The target was a uroporphyrinogen decarboxylase (URO-D) domain-containing protein from a Paracoccaceae bacterium: MLISKITEATVDYLSKQIEAGADVVKLFDSWAGSLPGFLVEKYSLKPMKEIAERLKGIFPDVQVIVFPRGVGPHYTKFSQISAFDCVALDSNLPLPWAKENVQKNIVVQGNLDPSFLVSGGRMMIEEIQNIKKMFSDGGHIFNLGHGITPNADIKNVETLIDTLHK

The starting design was a 79-residue minibinder: GRRLRVKSMTMIEDEDGNILVLVSFRDEDTGEDEDVSVRVPADITAEELEEELRKATGAEPDKAQVRLFYLIAAATARR

Folding the sequences together gives this model.
């Protein structure tokens, strides 16, 4: 089957990256949200789960992050797969819903809307603070380097850090 | 020593080839939070970061959690 061939090729490709020194693999499905909801498990979740399980069978220490963009409430199913170590959240998920239905099961990463990085300033800082506060009771990873540094003075970044440490 | 669980990690890249790493820890015995930040080279290893966090807290951060959070954060920064 085509899906099985893609899965096998993906495992082979990622295995070579891990052998070359990669400690993390990222499984993206930027089009998962285009699937009819009843097909998300079969065509997005199951292939990602199989890839992750096979990679961890070969490389027990590899970390797996998945990004099933746009799947809405189906995010809960991805959060329950033991082979996944982290789920990247898209910016369309309501934060309280993601806390209650995704972060309860797994470490989450994200989810600052890119428009805040373009506008920058006080609104960006407030949204970063809102996200960190919402996810403060569970596991959360936030990488701000690609968007915040070009659009913000280092002084503003240091002020944000001081505020967050209070 | 005090054992700390990683709650969150926030990474900010600066222009000088360094990263600012903000970590929120929870003390496993007291349930109290402790936040620290360290400025380190962007190519720091997970083991080296764990040592820096040990020094900054005077405690014992969970090594596996530091590795998990850092490796994923660093991987999402690579473009």

The site had two parts. The binder's first strand paired, backbone to backbone, with target residues His140 to Leu144, while its second helix lay across a hydrophobic patch formed by the target's Val24, Cys86, Val107 and Ile141. All structures described here were modeled, and every binding outcome was predicted from them rather than measured.

The first step, Ser37Thr, changed a third-strand serine that only grazed the target's His165. Computed binding went up, and the variant became the working design. Threonine formed a hydrogen bond with His165, perhaps because its branched side chain, well suited to strands, held the hydroxyl in position.

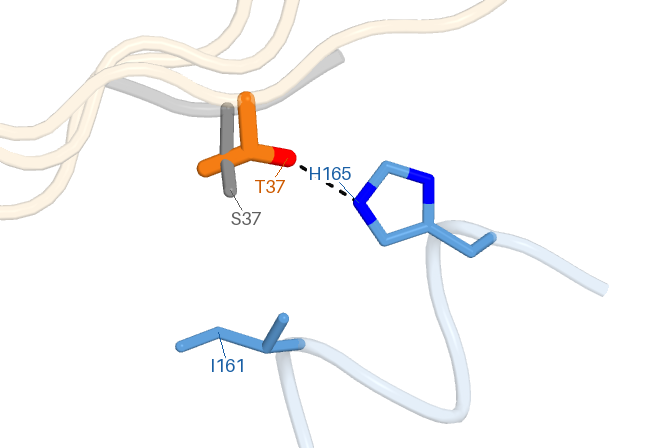
Ser37Thr is shown beside target Ile161 and His165, with the old side chain gray, the new one orange and target residues blue. Dashes in these pictures mark polar contacts in a single prediction; a bond that most other predictions lack is treated as absent in the text.

Asp35Glu lengthened another third-strand residue at the fringe of target His165. The variant scored about level with the working design and was not kept. Glutamate made a salt bridge with target Lys132, but binder Thr10 lost its hydrogen bond to that lysine, so the effects may have canceled.

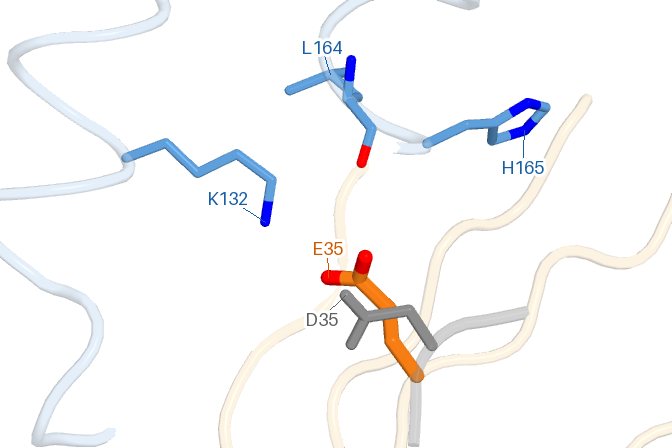
Asp35Glu is shown with target Lys132, Leu164 and His165.

In the second helix, Ala73Pro replaced a residue whose backbone hydrogen-bonded to target Asn143. The predicted loss was large, and the binder could no longer be placed reliably. Proline lacks an amide hydrogen and probably distorted the helix where it met the target.

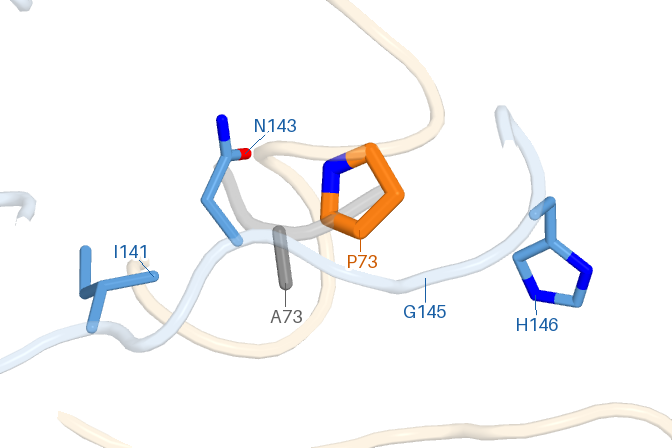
Ala73Pro is shown with target Ile141, Asn143, Gly145 and His146.

Leu22Ile reshaped a second-strand side chain resting against target Leu164. It scored below the working design. Isoleucine still reached Leu164, so the contacts did not explain the drop, though branching nearer the backbone may have fitted less well.

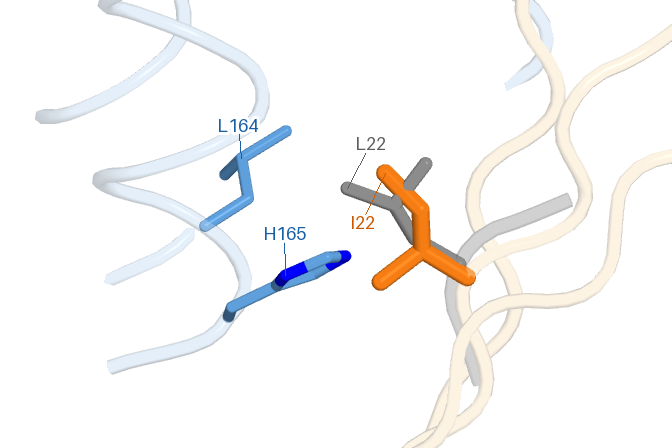
Leu22Ile appears beside target Leu164 and His165.

The next step combined Glu15Lys, at a loop position with no lasting target contact, and Leu71Met, at a helix position touching target Asp23. Computed binding went down sharply. Lys15 remained unengaged and Met71 still met Asp23; elsewhere, binder Arg79 reached target Phe28 and Thr10 lost its bond to target Lys132. These shifts hardly accounted for the result, and neither mutation could be singled out.

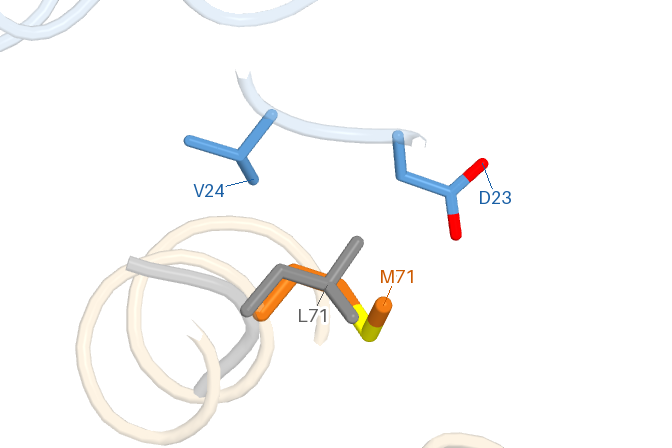
Leu71Met appears beside target Asp23 and Val24.

Ile12Val and Ala75Glu also came together. Ile12, on the first strand, nestled among target Leu144, Ile148 and Leu160, while the helical Ala75 touched target Val24 and hydrogen-bonded through its backbone to Lys26. The pair was predicted to weaken binding. Valine kept Leu144 but traded its other partners for target Val157, and glutamate kept Val24 without the Lys26 bond. Poorer hydrophobic filling, a bulky charge in alanine's place, or both could have been responsible.

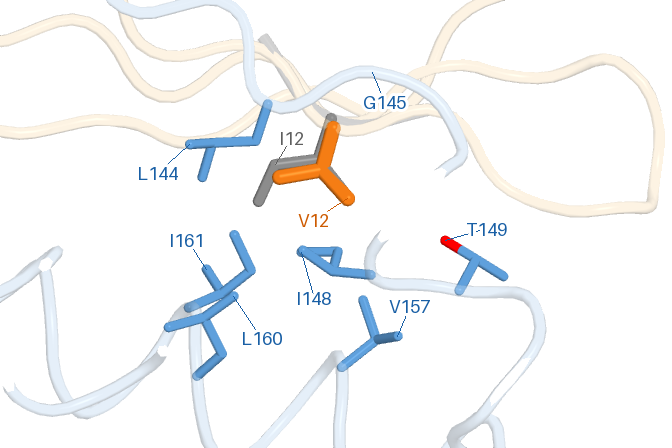
Ile12Val is shown among target Leu144, Gly145, Ile148, Thr149, Val157, Leu160 and Ile161.

Met11Gln altered a first-strand residue that lay against target Asn143 and shared backbone hydrogen bonds with Phe142 and Leu144. A predicted loss followed. The strand pairing survived and binder Phe69 gained contact with target His140, but the Asn143 contact disappeared, as did Ala75's bond to target Lys26. Methionine's flexible, nonpolar chain seemed to fit here better than an amide.

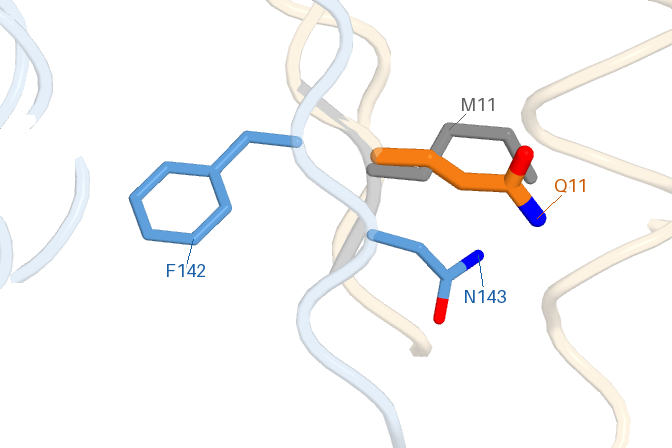
Met11Gln is shown with target Phe142 and Asn143.

Leu22Lys put a charge on the residue that leaned on target Leu164. This variant scored far below the working design. Lysine hydrogen-bonded to the Leu164 backbone but came close to the target's Lys132, also positive. Binder Thr10 and Thr76 lost contact with target Leu144 and Gln109, respectively. Repulsion probably compounded the loss of leucine's fit.

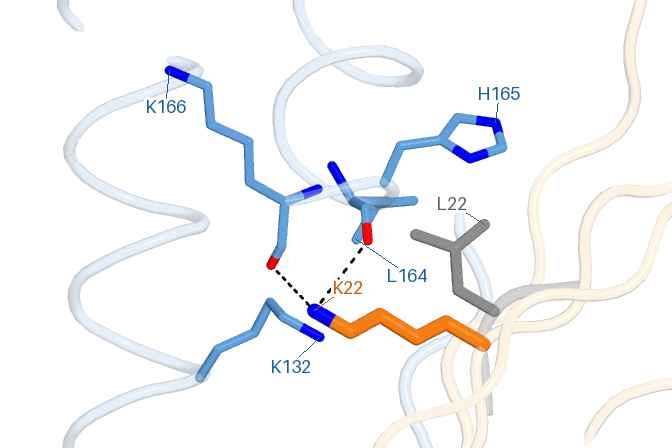
Leu22Lys is shown with target Lys132, Leu164, His165 and Lys166.

Thr10Phe and Ile72Lys changed both parts of the interface. Thr10 touched target Phe142 and Leu144 and hydrogen-bonded to Lys132, while Ile72 covered target Cys86 and Ile141. Computed binding fell steeply, and no dependable model of the complex emerged. An aromatic ring might have crowded the strand, and burying lysine in a hydrophobic patch is generally costly, but the two effects could not be separated.

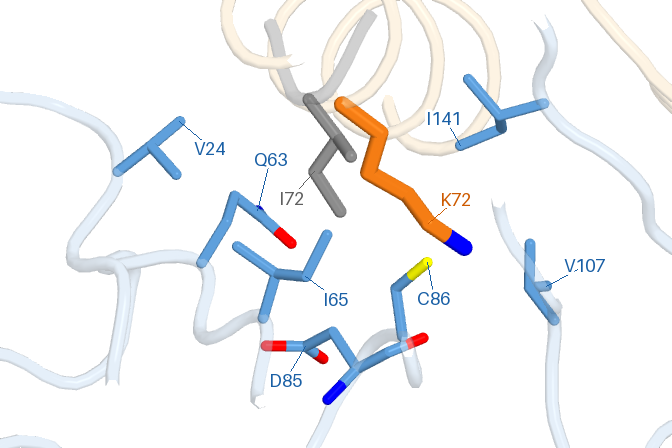
Ile72Lys, laid onto the earlier design's pose, is shown with target Val24, Gln63, Ile65, Asp85, Cys86, Val107 and Ile141.

Leu68Val and Ala73Val placed two valines in the helix, where Leu68 had touched target Gln63 and Asp85 and the Ala73 backbone had bonded to target Asn143. They were predicted to weaken binding greatly. Val68 kept only Gln63, while Val73 retained the bond and added packing against target Ile141 and Asn143. Binder Ile12 gained target Ile161, but Met11 and Leu22 lost their packing partners. Valine's poor helix propensity, shorter reach at 68 or extra bulk at 73 may have outweighed the new contacts.

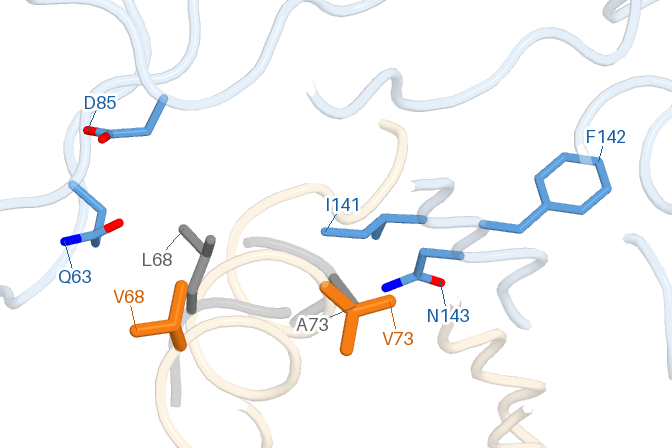
Ala73Val and Leu68Val are shown with target Gln63, Asp85, Ile141, Phe142 and Asn143.

Met11Trp enlarged the strand residue lying against target Asn143. Computed binding went down. Tryptophan preserved that contact and the backbone pairing, and binder Glu13, Leu71 and Thr76 gained interactions, but Thr10 and Leu68 parted from target Leu144 and Asp85, respectively. The contacts gave no clear explanation, though the rigid ring may have shifted the interface.

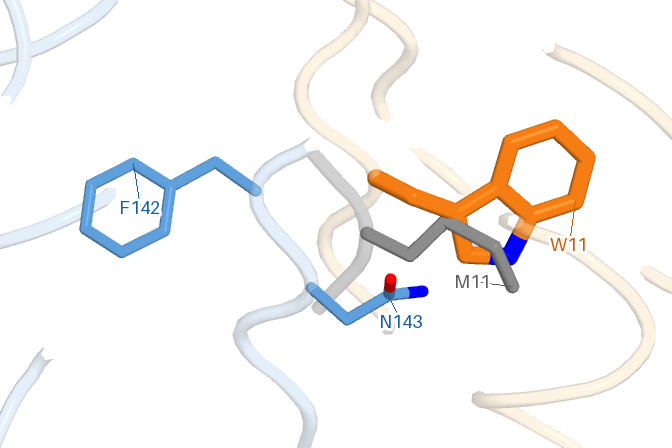
Met11Trp appears beside target Phe142 and Asn143.

Ile12His replaced the side chain seated among target Leu144, Ile148 and Leu160. The result was a large predicted loss. Histidine held only Leu144, and binder Thr10, Glu13 and Leu22 also lost interactions. A flat, polar ring was probably a poor match for this aliphatic pocket.

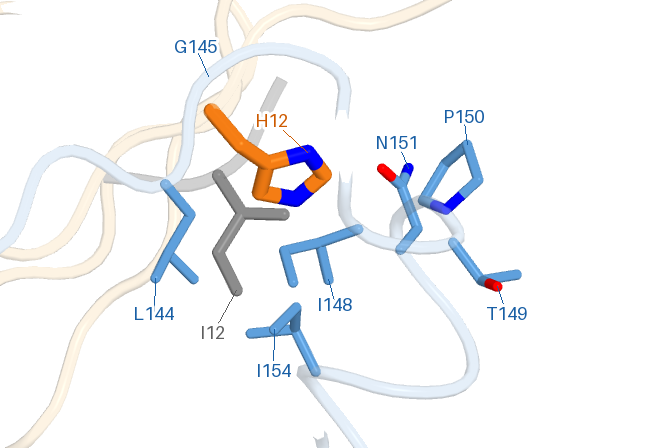
Ile12His is shown among target Leu144, Gly145, Ile148, Thr149, Pro150, Asn151 and Ile154.

Lys7Ala trimmed a first-strand residue that hydrogen-bonded to the backbone of target Ser136, lay along Asp137 and paired with His140. The variant scored far below the working design. Alanine retained only the backbone pairing, and binder Leu68 slipped away from target Asp85. The long, positive side chain had apparently fastened the strand to this acidic target loop.

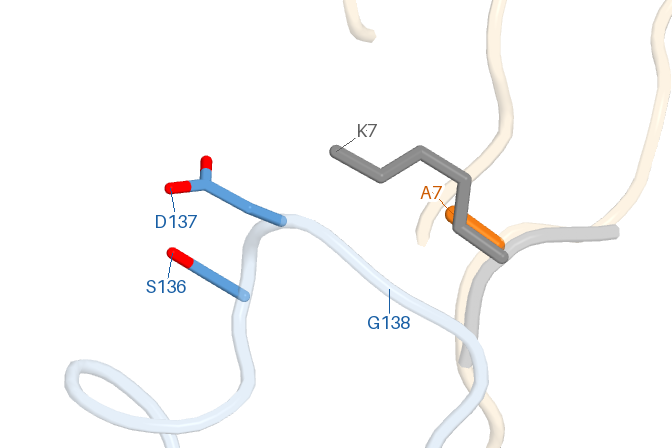
Lys7Ala is shown with target Ser136, Asp137 and Gly138.

Thr10Ser and Asp35Ser shrank two strand residues, the first engaging target Lys132, Phe142 and Leu144, the second just brushing His165. Computed binding dropped heavily. Ser10 kept only Phe142, and Ser35 had no stable partner. Binder Glu13, Thr37 and Thr76 gained interactions, while Ala75 lost its bond to target Lys26. Losing threonine's methyl group or the negative charge near Lys132 could each have mattered.

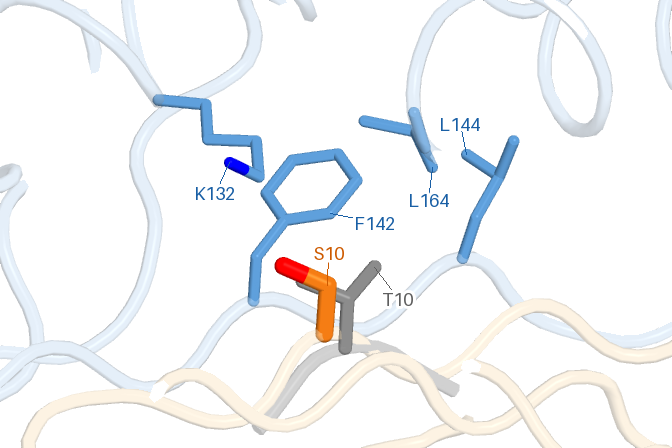
Thr10Ser is shown with target Lys132, Phe142, Leu144 and Leu164.

Asp35Glu returned alongside Leu68Lys, in a working design that still carried only Ser37Thr. Asp35 had skimmed target His165, and Leu68 had rested on target Gln63 and Asp85. The pair brought a predicted gain, and both mutations were kept. Glu35 again formed a salt bridge with target Lys132, while Lys68 preserved leucine's contacts and added a hydrogen bond to the Asp85 backbone. Binder Glu13 lost a bond to target His146. Since Asp35Glu alone had made little difference, the gain probably depended on lysine, by itself or together with the glutamate.

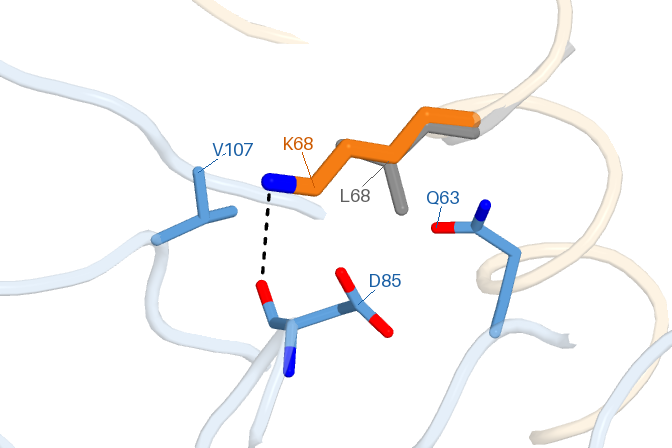
Leu68Lys is shown with target Gln63, Asp85 and Val107.

The best design overall carried Asp35Glu, Ser37Thr and Leu68Lys, had a confidently modeled interface, and scored far above the start: GRRLRVKSMTMIEDEDGNILVLVSFRDEDTGEDEEVTVRVPADITAEELEEELRKATGAEPDKAQVRKFYLIAAATARR

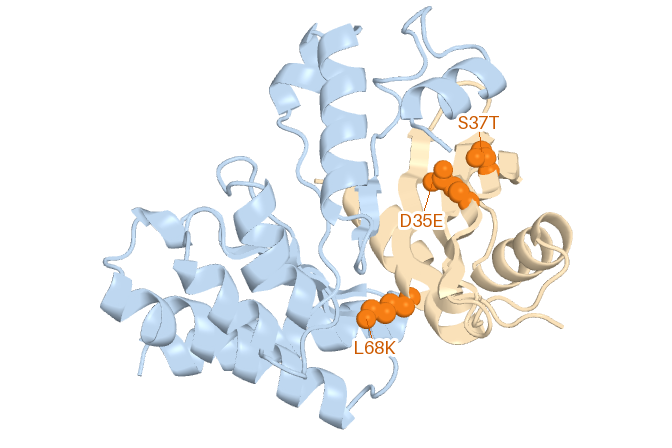
The final complex is shown with the target pale blue, the binder pale orange and the side chains that differ from the start as orange spheres.

The predictions favored a binder that paired a strand with target residues 140 to 145 and laid a helix over the neighboring hydrophobic patch. On the strands, they preferred lysine at 7, flexible methionine at 11, and well-fitting aliphatic side chains, isoleucine at 12 and leucine at 22. The helix fared best with small alanines at 73 and 75 and hydrophobic Leu71 and Ile72, although the evidence for 71, 72 and 75, as for Thr10, came only from paired mutations. The changes to avoid were proline in the helix, polar groups at 11 or 12, extra bulk at 11, positive charge at 22 and truncation of Lys7. Predicted gains came at the polar edges, with threonine at 37 near target His165 and lysine at 68 near target Asp85, the latter accompanied by glutamate at 35 facing target Lys132.